Interviewer: The target is a ParB-like nuclease domain-containing protein from Pseudomonadota: MVSKGSDVTPEIIQKALQGDLAISGQNFVSLSAIQRYVDRLLKGDVAPPIKMVGNVIVDGNHRYIAAKILGRSPEVAPGTLSPSKAGQTKSVSDVKIDLVDWGNR

The starting nanobody, numbered sequentially rather than by an antibody scheme, is: EVKLVESGGGLVQPGGSLRLSCAASGFTFSDYFMGWYRQTPGKQRDLVADITPSGLTNYGDSVKGRFTISRDNTKNTVYLQMNSLKPEDTAVYYCARAKDGSSQDYAYWGQGTQVTVSS

The two are predicted to dock like this:
């Protein structure tokens, strides 16, 4: 469990996702984006639902991971699977963590 | 207009090497996730490799350790170095650009370049 003001690390992410059966719809995530969502959730902000097709996360990988770090279940809505993602079978636990801030919020 | 032009495909023997290039124009190249996909007849395009604007790379399991994706933001070019080629690498290879600058959903494609690995 991460408390307010604590840094999210790649090790914390890996531990939170251990054994997770969700499939990622993307190959990279931003550490900075995950940290920002963890901070927002701890402050009491309500995150938009993530979108899934079956067990594939098609939108909201950062929000999903942030919720998992905090031991929570994100709200889920149905989504659509794009052609570039249709063959994806990568576990969310195998997604590469980029240490560079992308500037996304 | 977004333009992606692949080159460097051809016929090569098993164990050989090829280097693919993708010349990009019509957008701010350094802002985008870029990738290489490949397709054989009757199948969906499969991810070969992709690369973040900052240079972090990801590979499909079947090419990991043999292929290297790279980018040169000053030349607006993405490369795929393919070593230790196998017959199962035979495919049309497509350069891809993400839909928008923060997306990992690839929506812009080149015309493709044929790679054939045969003895």
């Amino acid at each position: 469990m991460v408390s307010k003001g604590s840094d999210v690390t790649p090790e914390i992410i890996q531990k939170a996702l251990q054994g997770d059966l969700a499939i990622s719809g993307q190959n990279f995530v931003s550490l900075s984006a995950i940290q920002r969502y963890v901070d927002r959730l701890l402050k009491g902000d309500v995150a938009p639902p993530i979108k899934m097709v079956g067990n594939v996360i098609v939108d909201g990988n950062h929000r999903y991971i942030a919720a998992k770090i905090l031991g929570r279940s994100p709200e889920v809505a149905p989504g659509t699977l794009s052609p570039s993602k249709a063959g994806q079978t990568k576990s969310v636990s195998d997604v590469k963590i980029d240490l560079v801030d992308w500037g996304n919020r | 207009e977004v333009k992606l032009v692949e080159s460097g495909g051809g016929l090569v023997q098993p164990g050989g090497s090829l280097r693919l290039s993708c010349a990009a124009s019509g957008f701010t190249f350094s802002d985008y996730f870029m990738g290489w996909y490949r397709q054989t007849p009757g199948k969906q395009r499969d991810l070969v490799a992709d690369i973040t604007p900052s240079g972090l790379t990801n590979y499909g399991d079947s090419v990991k350790g043999r292929f290297t994706i790279s980018r040169d933001n000053t030349k607006n070019t993405v490369y795929l170095q393919m070593n230790s080629l196998k017959p199962e690498d035979t495919a049309v290879y497509y350069c891809a650009r993400a839909k928008d600058g923060s997306s990992q959903d690839y929506a812009y494609w080149g015309q493709g370049t044929q790679v054939t690995v045969s003895s």

Designer: All structures and shifts in binding here are computed predictions, not measurements.

Interviewer: In the binder's CDR2, D50 hydrogen-bonds to target N27 and rests against N27 and F28. Is D50K an upgrade for binding?

Designer: No, it's a large predicted downgrade, with no reliable pose. A long, positive lysine probably cannot replace the short carboxylate beside N27.

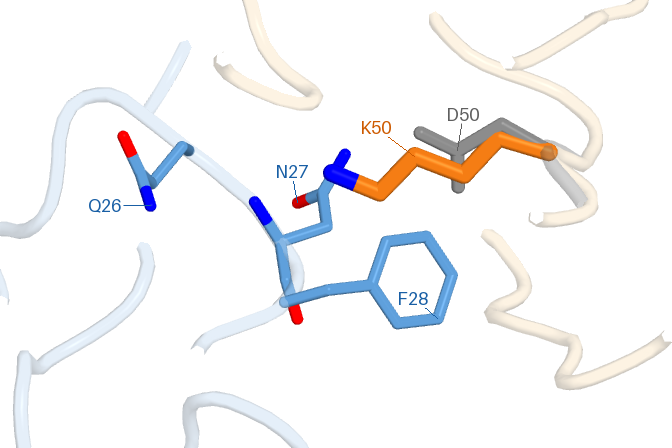
D50K overlaid on the template's pose, with the old side chain gray, the new one orange and target Q26, N27 and F28 blue. Only one of the repeated predictions is pictured each time, with dashes for its possible hydrogen bonds; the text follows the consensus of the predictions, so the two can differ.

Interviewer: CDR2's S54 hydrogen-bonds to target D98 and touches V100, while CDR3's D105 bonds to target S82 and S84 and touches K85. Is S54E with D105E predicted to be an improvement?

Designer: No, a big step backward, leaving no convincing complex. E54 may repel target D98, or E105 may overshoot the serines.

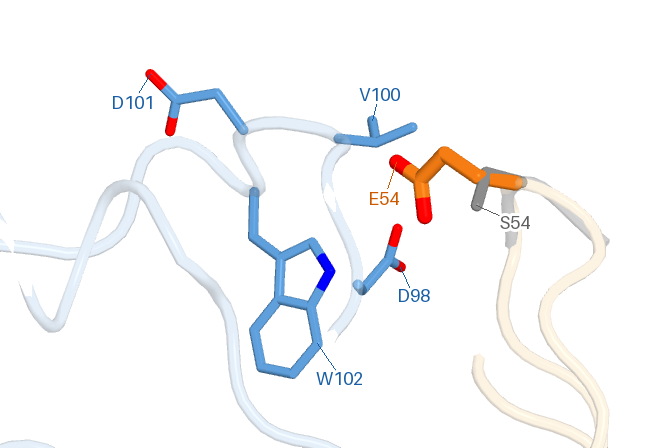
S54E overlaid on the template's pose, near target D98, V100 and W102.

Interviewer: CDR2's N58 lies against target N27 and F28 and hydrogen-bonds to K90. Would you expect N58I to help engagement?

Designer: No, it should hinder it badly. The placement becomes uncertain, plausibly because isoleucine offers K90 no polar partner.

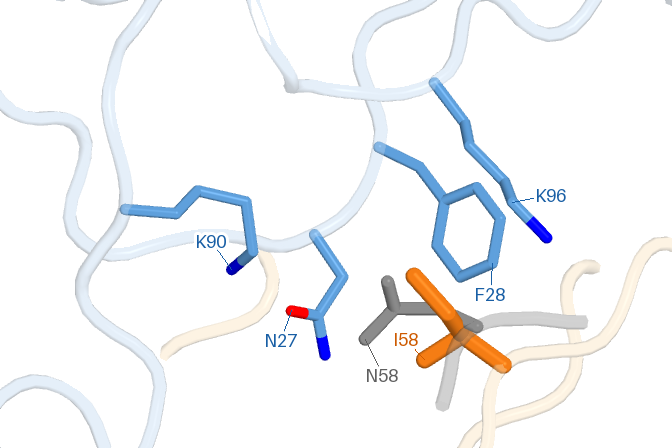
N58I with target N27, F28, K90 and K96.

Interviewer: CDR3's Q104 touches target Q26 and F28 and hydrogen-bonds to the backbone of N27 and F28. Does Q104N favour or disfavour binding?

Designer: It strongly disfavours predicted binding, and no dependable pose emerges. One carbon shorter, the amide probably cannot reach that backbone.

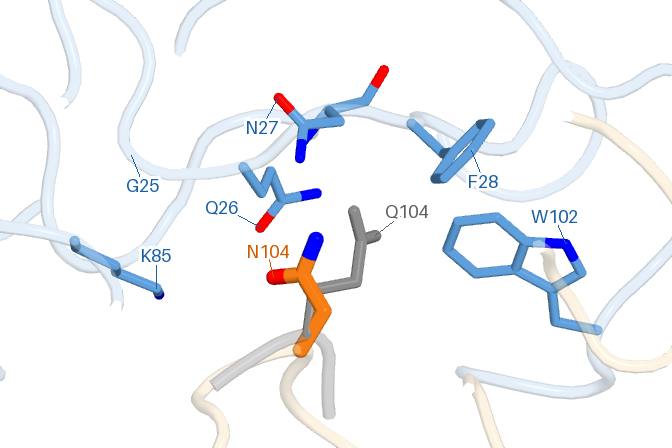
Q104N overlaid on the template's pose, near target Q26, N27 and F28.

Interviewer: CDR1's F33 contacts target F28 and W102, and CDR2's L56 contacts target F28 and D98. Is F33Y with L56F an upgrade?

Designer: No, it's a predicted downgrade. The binder sits differently, with Y33 keeping only W102 and F56 only F28. Added bulk at either position may crowd this patch.

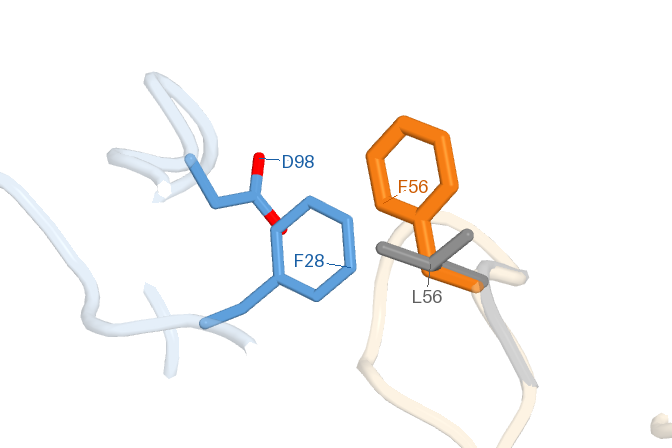
L56F near target F28 and D98, with the old binder overlaid on the new pose.

Interviewer: D105K replaces the binder aspartate that meets target S82, S84 and K85. Is this mutant an improvement?

Designer: No, a step backward in the model. K105 finds no lasting partner, perhaps repelled by K85. Binder Y37 and Y106 lose their hydrogen bonds to S84, and D50 its packing against target N27, although binder T52 gains a bond to target D98.

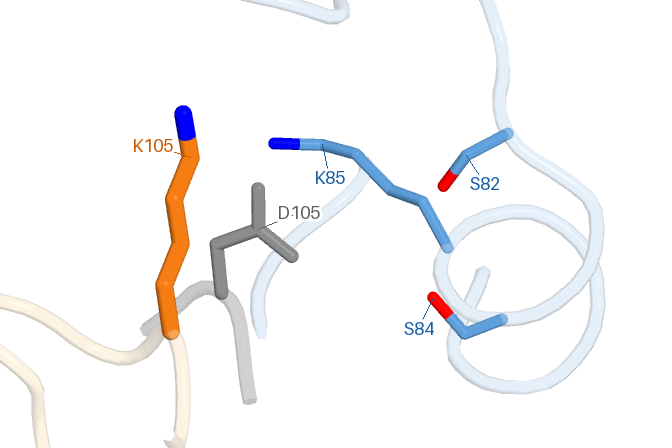
D105K with target S82, S84 and K85.

Interviewer: Binder S54 meets target D98 and V100, and binder L56 meets F28 and D98. Should S54A with L56Y help engagement?

Designer: No, it's expected to hinder it severely, with no credible pose. Alanine removes the hydroxyl that bonds to D98, and tyrosine may be too large; either could be responsible.

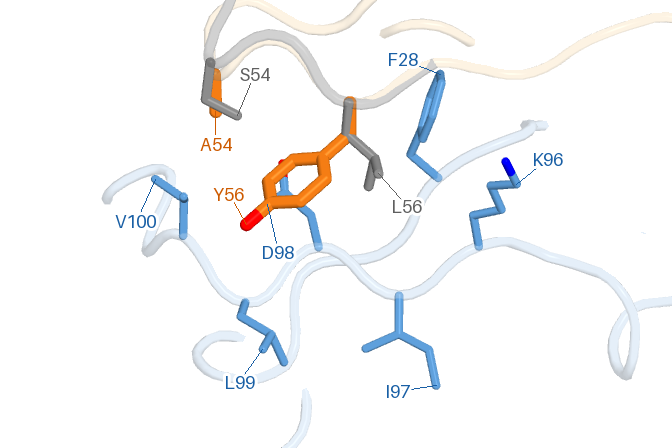
S54A and L56Y overlaid on the template's pose, near target F28, D98 and V100.

Interviewer: CDR2's T52 touches target F28. CDR3's Y106 leans on target S84 and bonds to it through its own backbone. How does T52V with Y106N affect binding?

Designer: It disfavours binding in the prediction. The pose is too uncertain for contacts to explain why, and neither change is isolated.

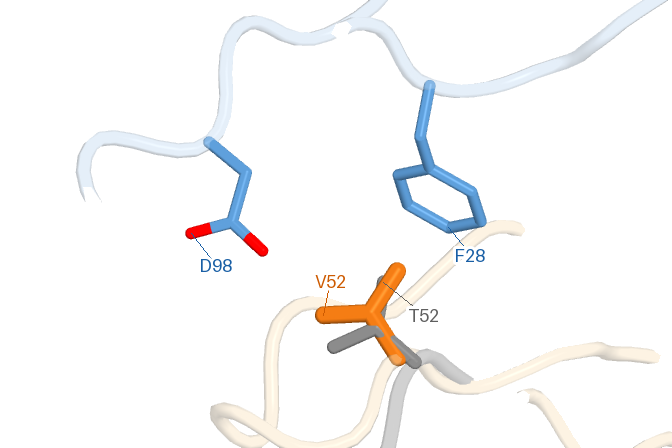
T52V with target F28 and D98.

Interviewer: Binder F33 sits against target F28 and W102, and the backbone of CDR2's T57 bonds to target K96. Is F33R with T57R an upgrade?

Designer: No, it's a steep predicted downgrade, without a trustworthy pose. Arginine may suit neither the aromatic patch nor the neighbourhood of positive K96.

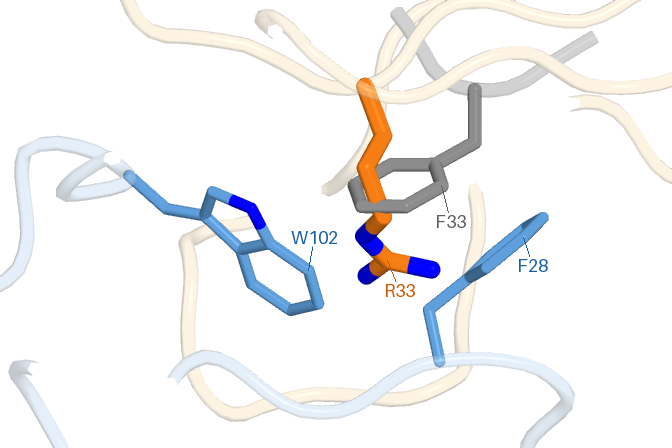
F33R with target F28 and W102.

Interviewer: Q104Y replaces the binder glutamine that holds the target backbone at N27 and F28. Is it predicted to improve on the template?

Designer: No, it's a long step backward, and no clear placement emerges. A bulky ring presumably cannot reproduce the amide's hydrogen bonds.

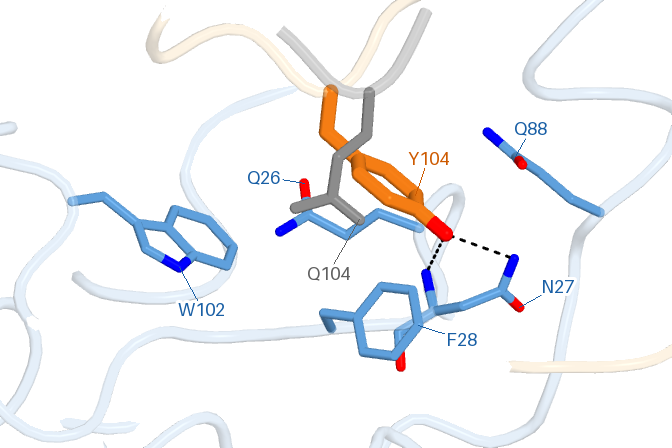
Q104Y with target Q26, N27 and F28.

Interviewer: Binder T52 rests against target F28. Would you expect T52I to help?

Designer: Yes, it should help, and this mutant becomes the template. I52 touches both F28 and target D98, so the larger hydrophobic side chain probably fills the space better. Binder D50 and Y106 lose their packing against target N27 and S84, respectively.

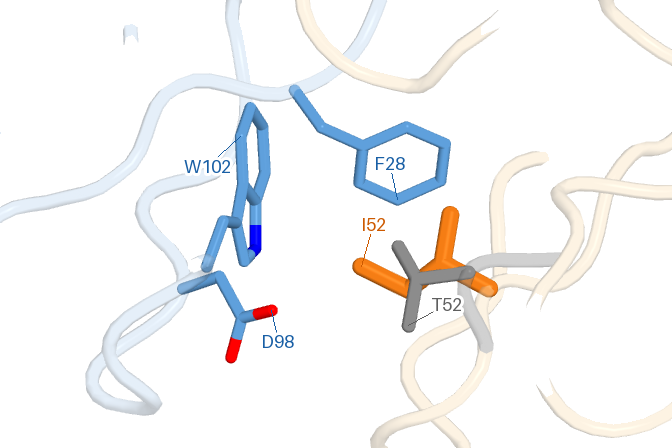
T52I with target F28, D98 and W102.

Interviewer: Binder N58 now hydrogen-bonds to target N27 and K90 and touches F28, while CDR3's A107 has no stable contact. Comment on N58D with A107D.

Designer: The pair favours predicted binding, and both join the template. D58 forms salt bridges with target K90 and K96 while still touching N27 and F28, and binder D50 regains its packing against N27. Charge pairing is the likely reason, though D107 could contribute without a steady contact.

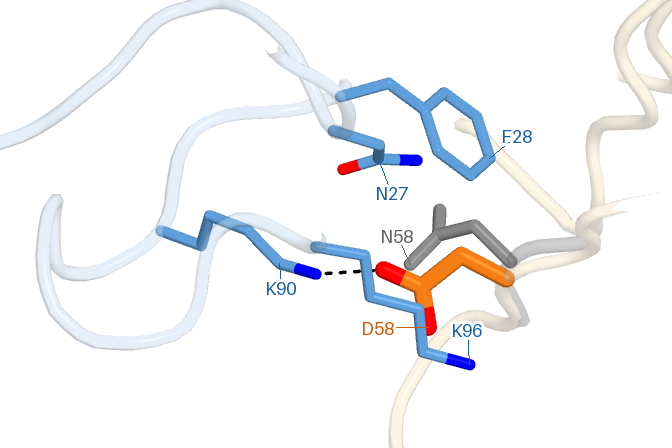
N58D with target N27, F28, K90 and K96.

Interviewer: CDR3's G101 has no lasting contact, and binder Y106 bonds through its backbone to target S84. Is G101I with Y106F an upgrade?

Designer: No, it's a predicted sideways move, so the template stands. F106 keeps that bond and leans on S84, I101 finds no steady partner, and binder S102 picks up target W102. Losses may offset this: binder F33 leaves target F28, and binder S103 loses its backbone bond to target K85.

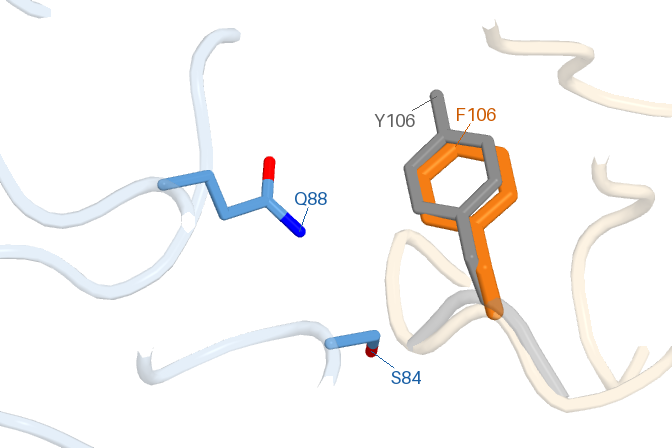
Y106F with target S84 and Q88.

Interviewer: F33P removes the binder ring lying against target F28 and W102. Is that an improvement?

Designer: No, a major predicted step backward, with no reliable pose. Proline probably leaves those aromatics uncovered, with nothing to compensate.

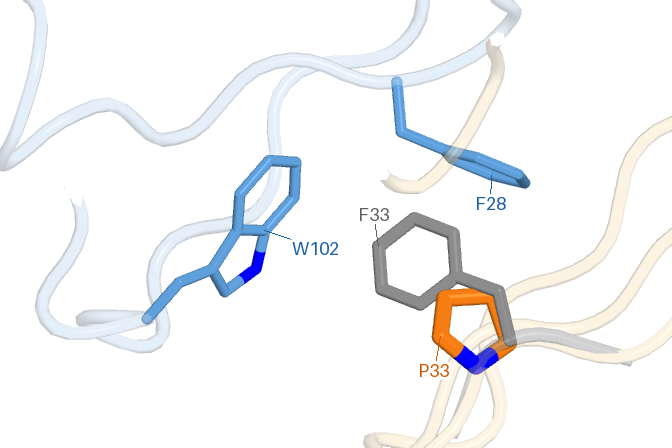
F33P overlaid on the template's pose, near target F28 and W102.

Interviewer: Binder Y106 holds target S84 only through a backbone bond. Would Y106E help engagement?

Designer: No, it should hinder it greatly. E106 only grazes S84, and binder F33, D50 and D58 lose packing against target F28, N27 and K96, respectively. Since phenylalanine seems tolerated, a ring here may support the loop's shape.

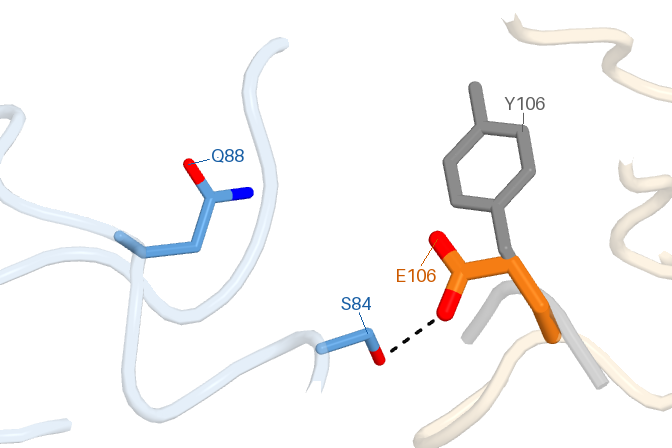
Y106E with target S84 and Q88.

Interviewer: Binder F33 touches target F28 and W102, while binder G101 touches nothing consistently. Does F33P with G101I favour or disfavour binding?

Designer: It favours binding in the model, and both changes enter the template. P33 makes no stable contact, but I101 now lies against W102, and binder S102's backbone bonds to target Q26. F33P alone fares very badly, so the changes appear coupled: proline may free space that isoleucine fills.

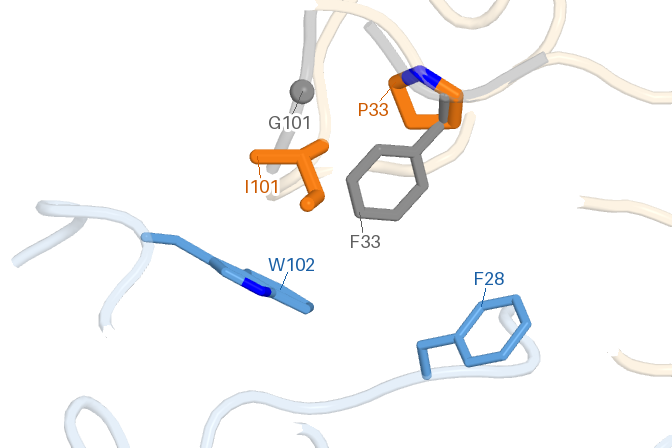
F33P and G101I with target F28 and W102.

Interviewer: Binder L56 touches target F28 and D98, and binder Q104 bonds to the target backbone at N27 and F28. Is L56R with Q104L an upgrade?

Designer: No, it's a large predicted downgrade, with no convincing complex. Leucine cannot make those hydrogen bonds, a likely cause, though R56 may also disturb packing.

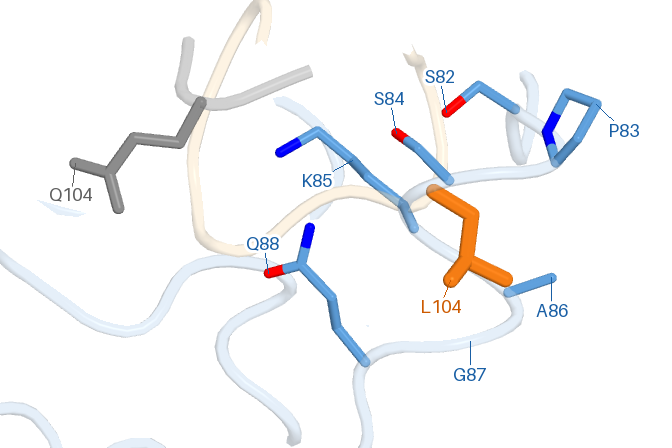
Q104L overlaid on the template's pose, with target residues S82 through Q88.

Interviewer: Which design is best overall?

Designer: The one carrying F33P, T52I, N58D, G101I and A107D, predicted to be far better than the start, with a confidently modelled interface: EVKLVESGGGLVQPGGSLRLSCAASGFTFSDYPMGWYRQTPGKQRDLVADIIPSGLTDYGDSVKGRFTISRDNTKNTVYLQMNSLKPEDTAVYYCARAKDISSQDYDYWGQGTQVTVSS

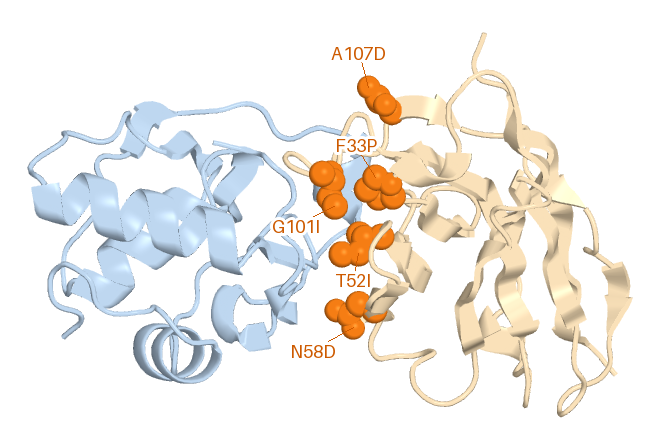
The final complex, with the target pale blue, the binder pale orange and side chains that differ from the start as orange spheres.

Interviewer: What does this target want from a binder?

Designer: The predictions favour aliphatic cover for its aromatics: binder I52 and L56 on target F28, and binder I101, paired with P33, on target W102. They favour aspartates at binder 50, 58 and 105, facing target N27, the K90 and K96 pair, and the S82 to K85 stretch, respectively. They also favour keeping binder Q104 to reach the target backbone, an aromatic ring at 106, and probably the small S54 hydroxyl beside target D98.

They argue against lysine at binder 50 or 105, isoleucine at 58, glutamate at 106, shortening or replacing the amide at 104, and removing F33's ring without another side chain to cover target W102.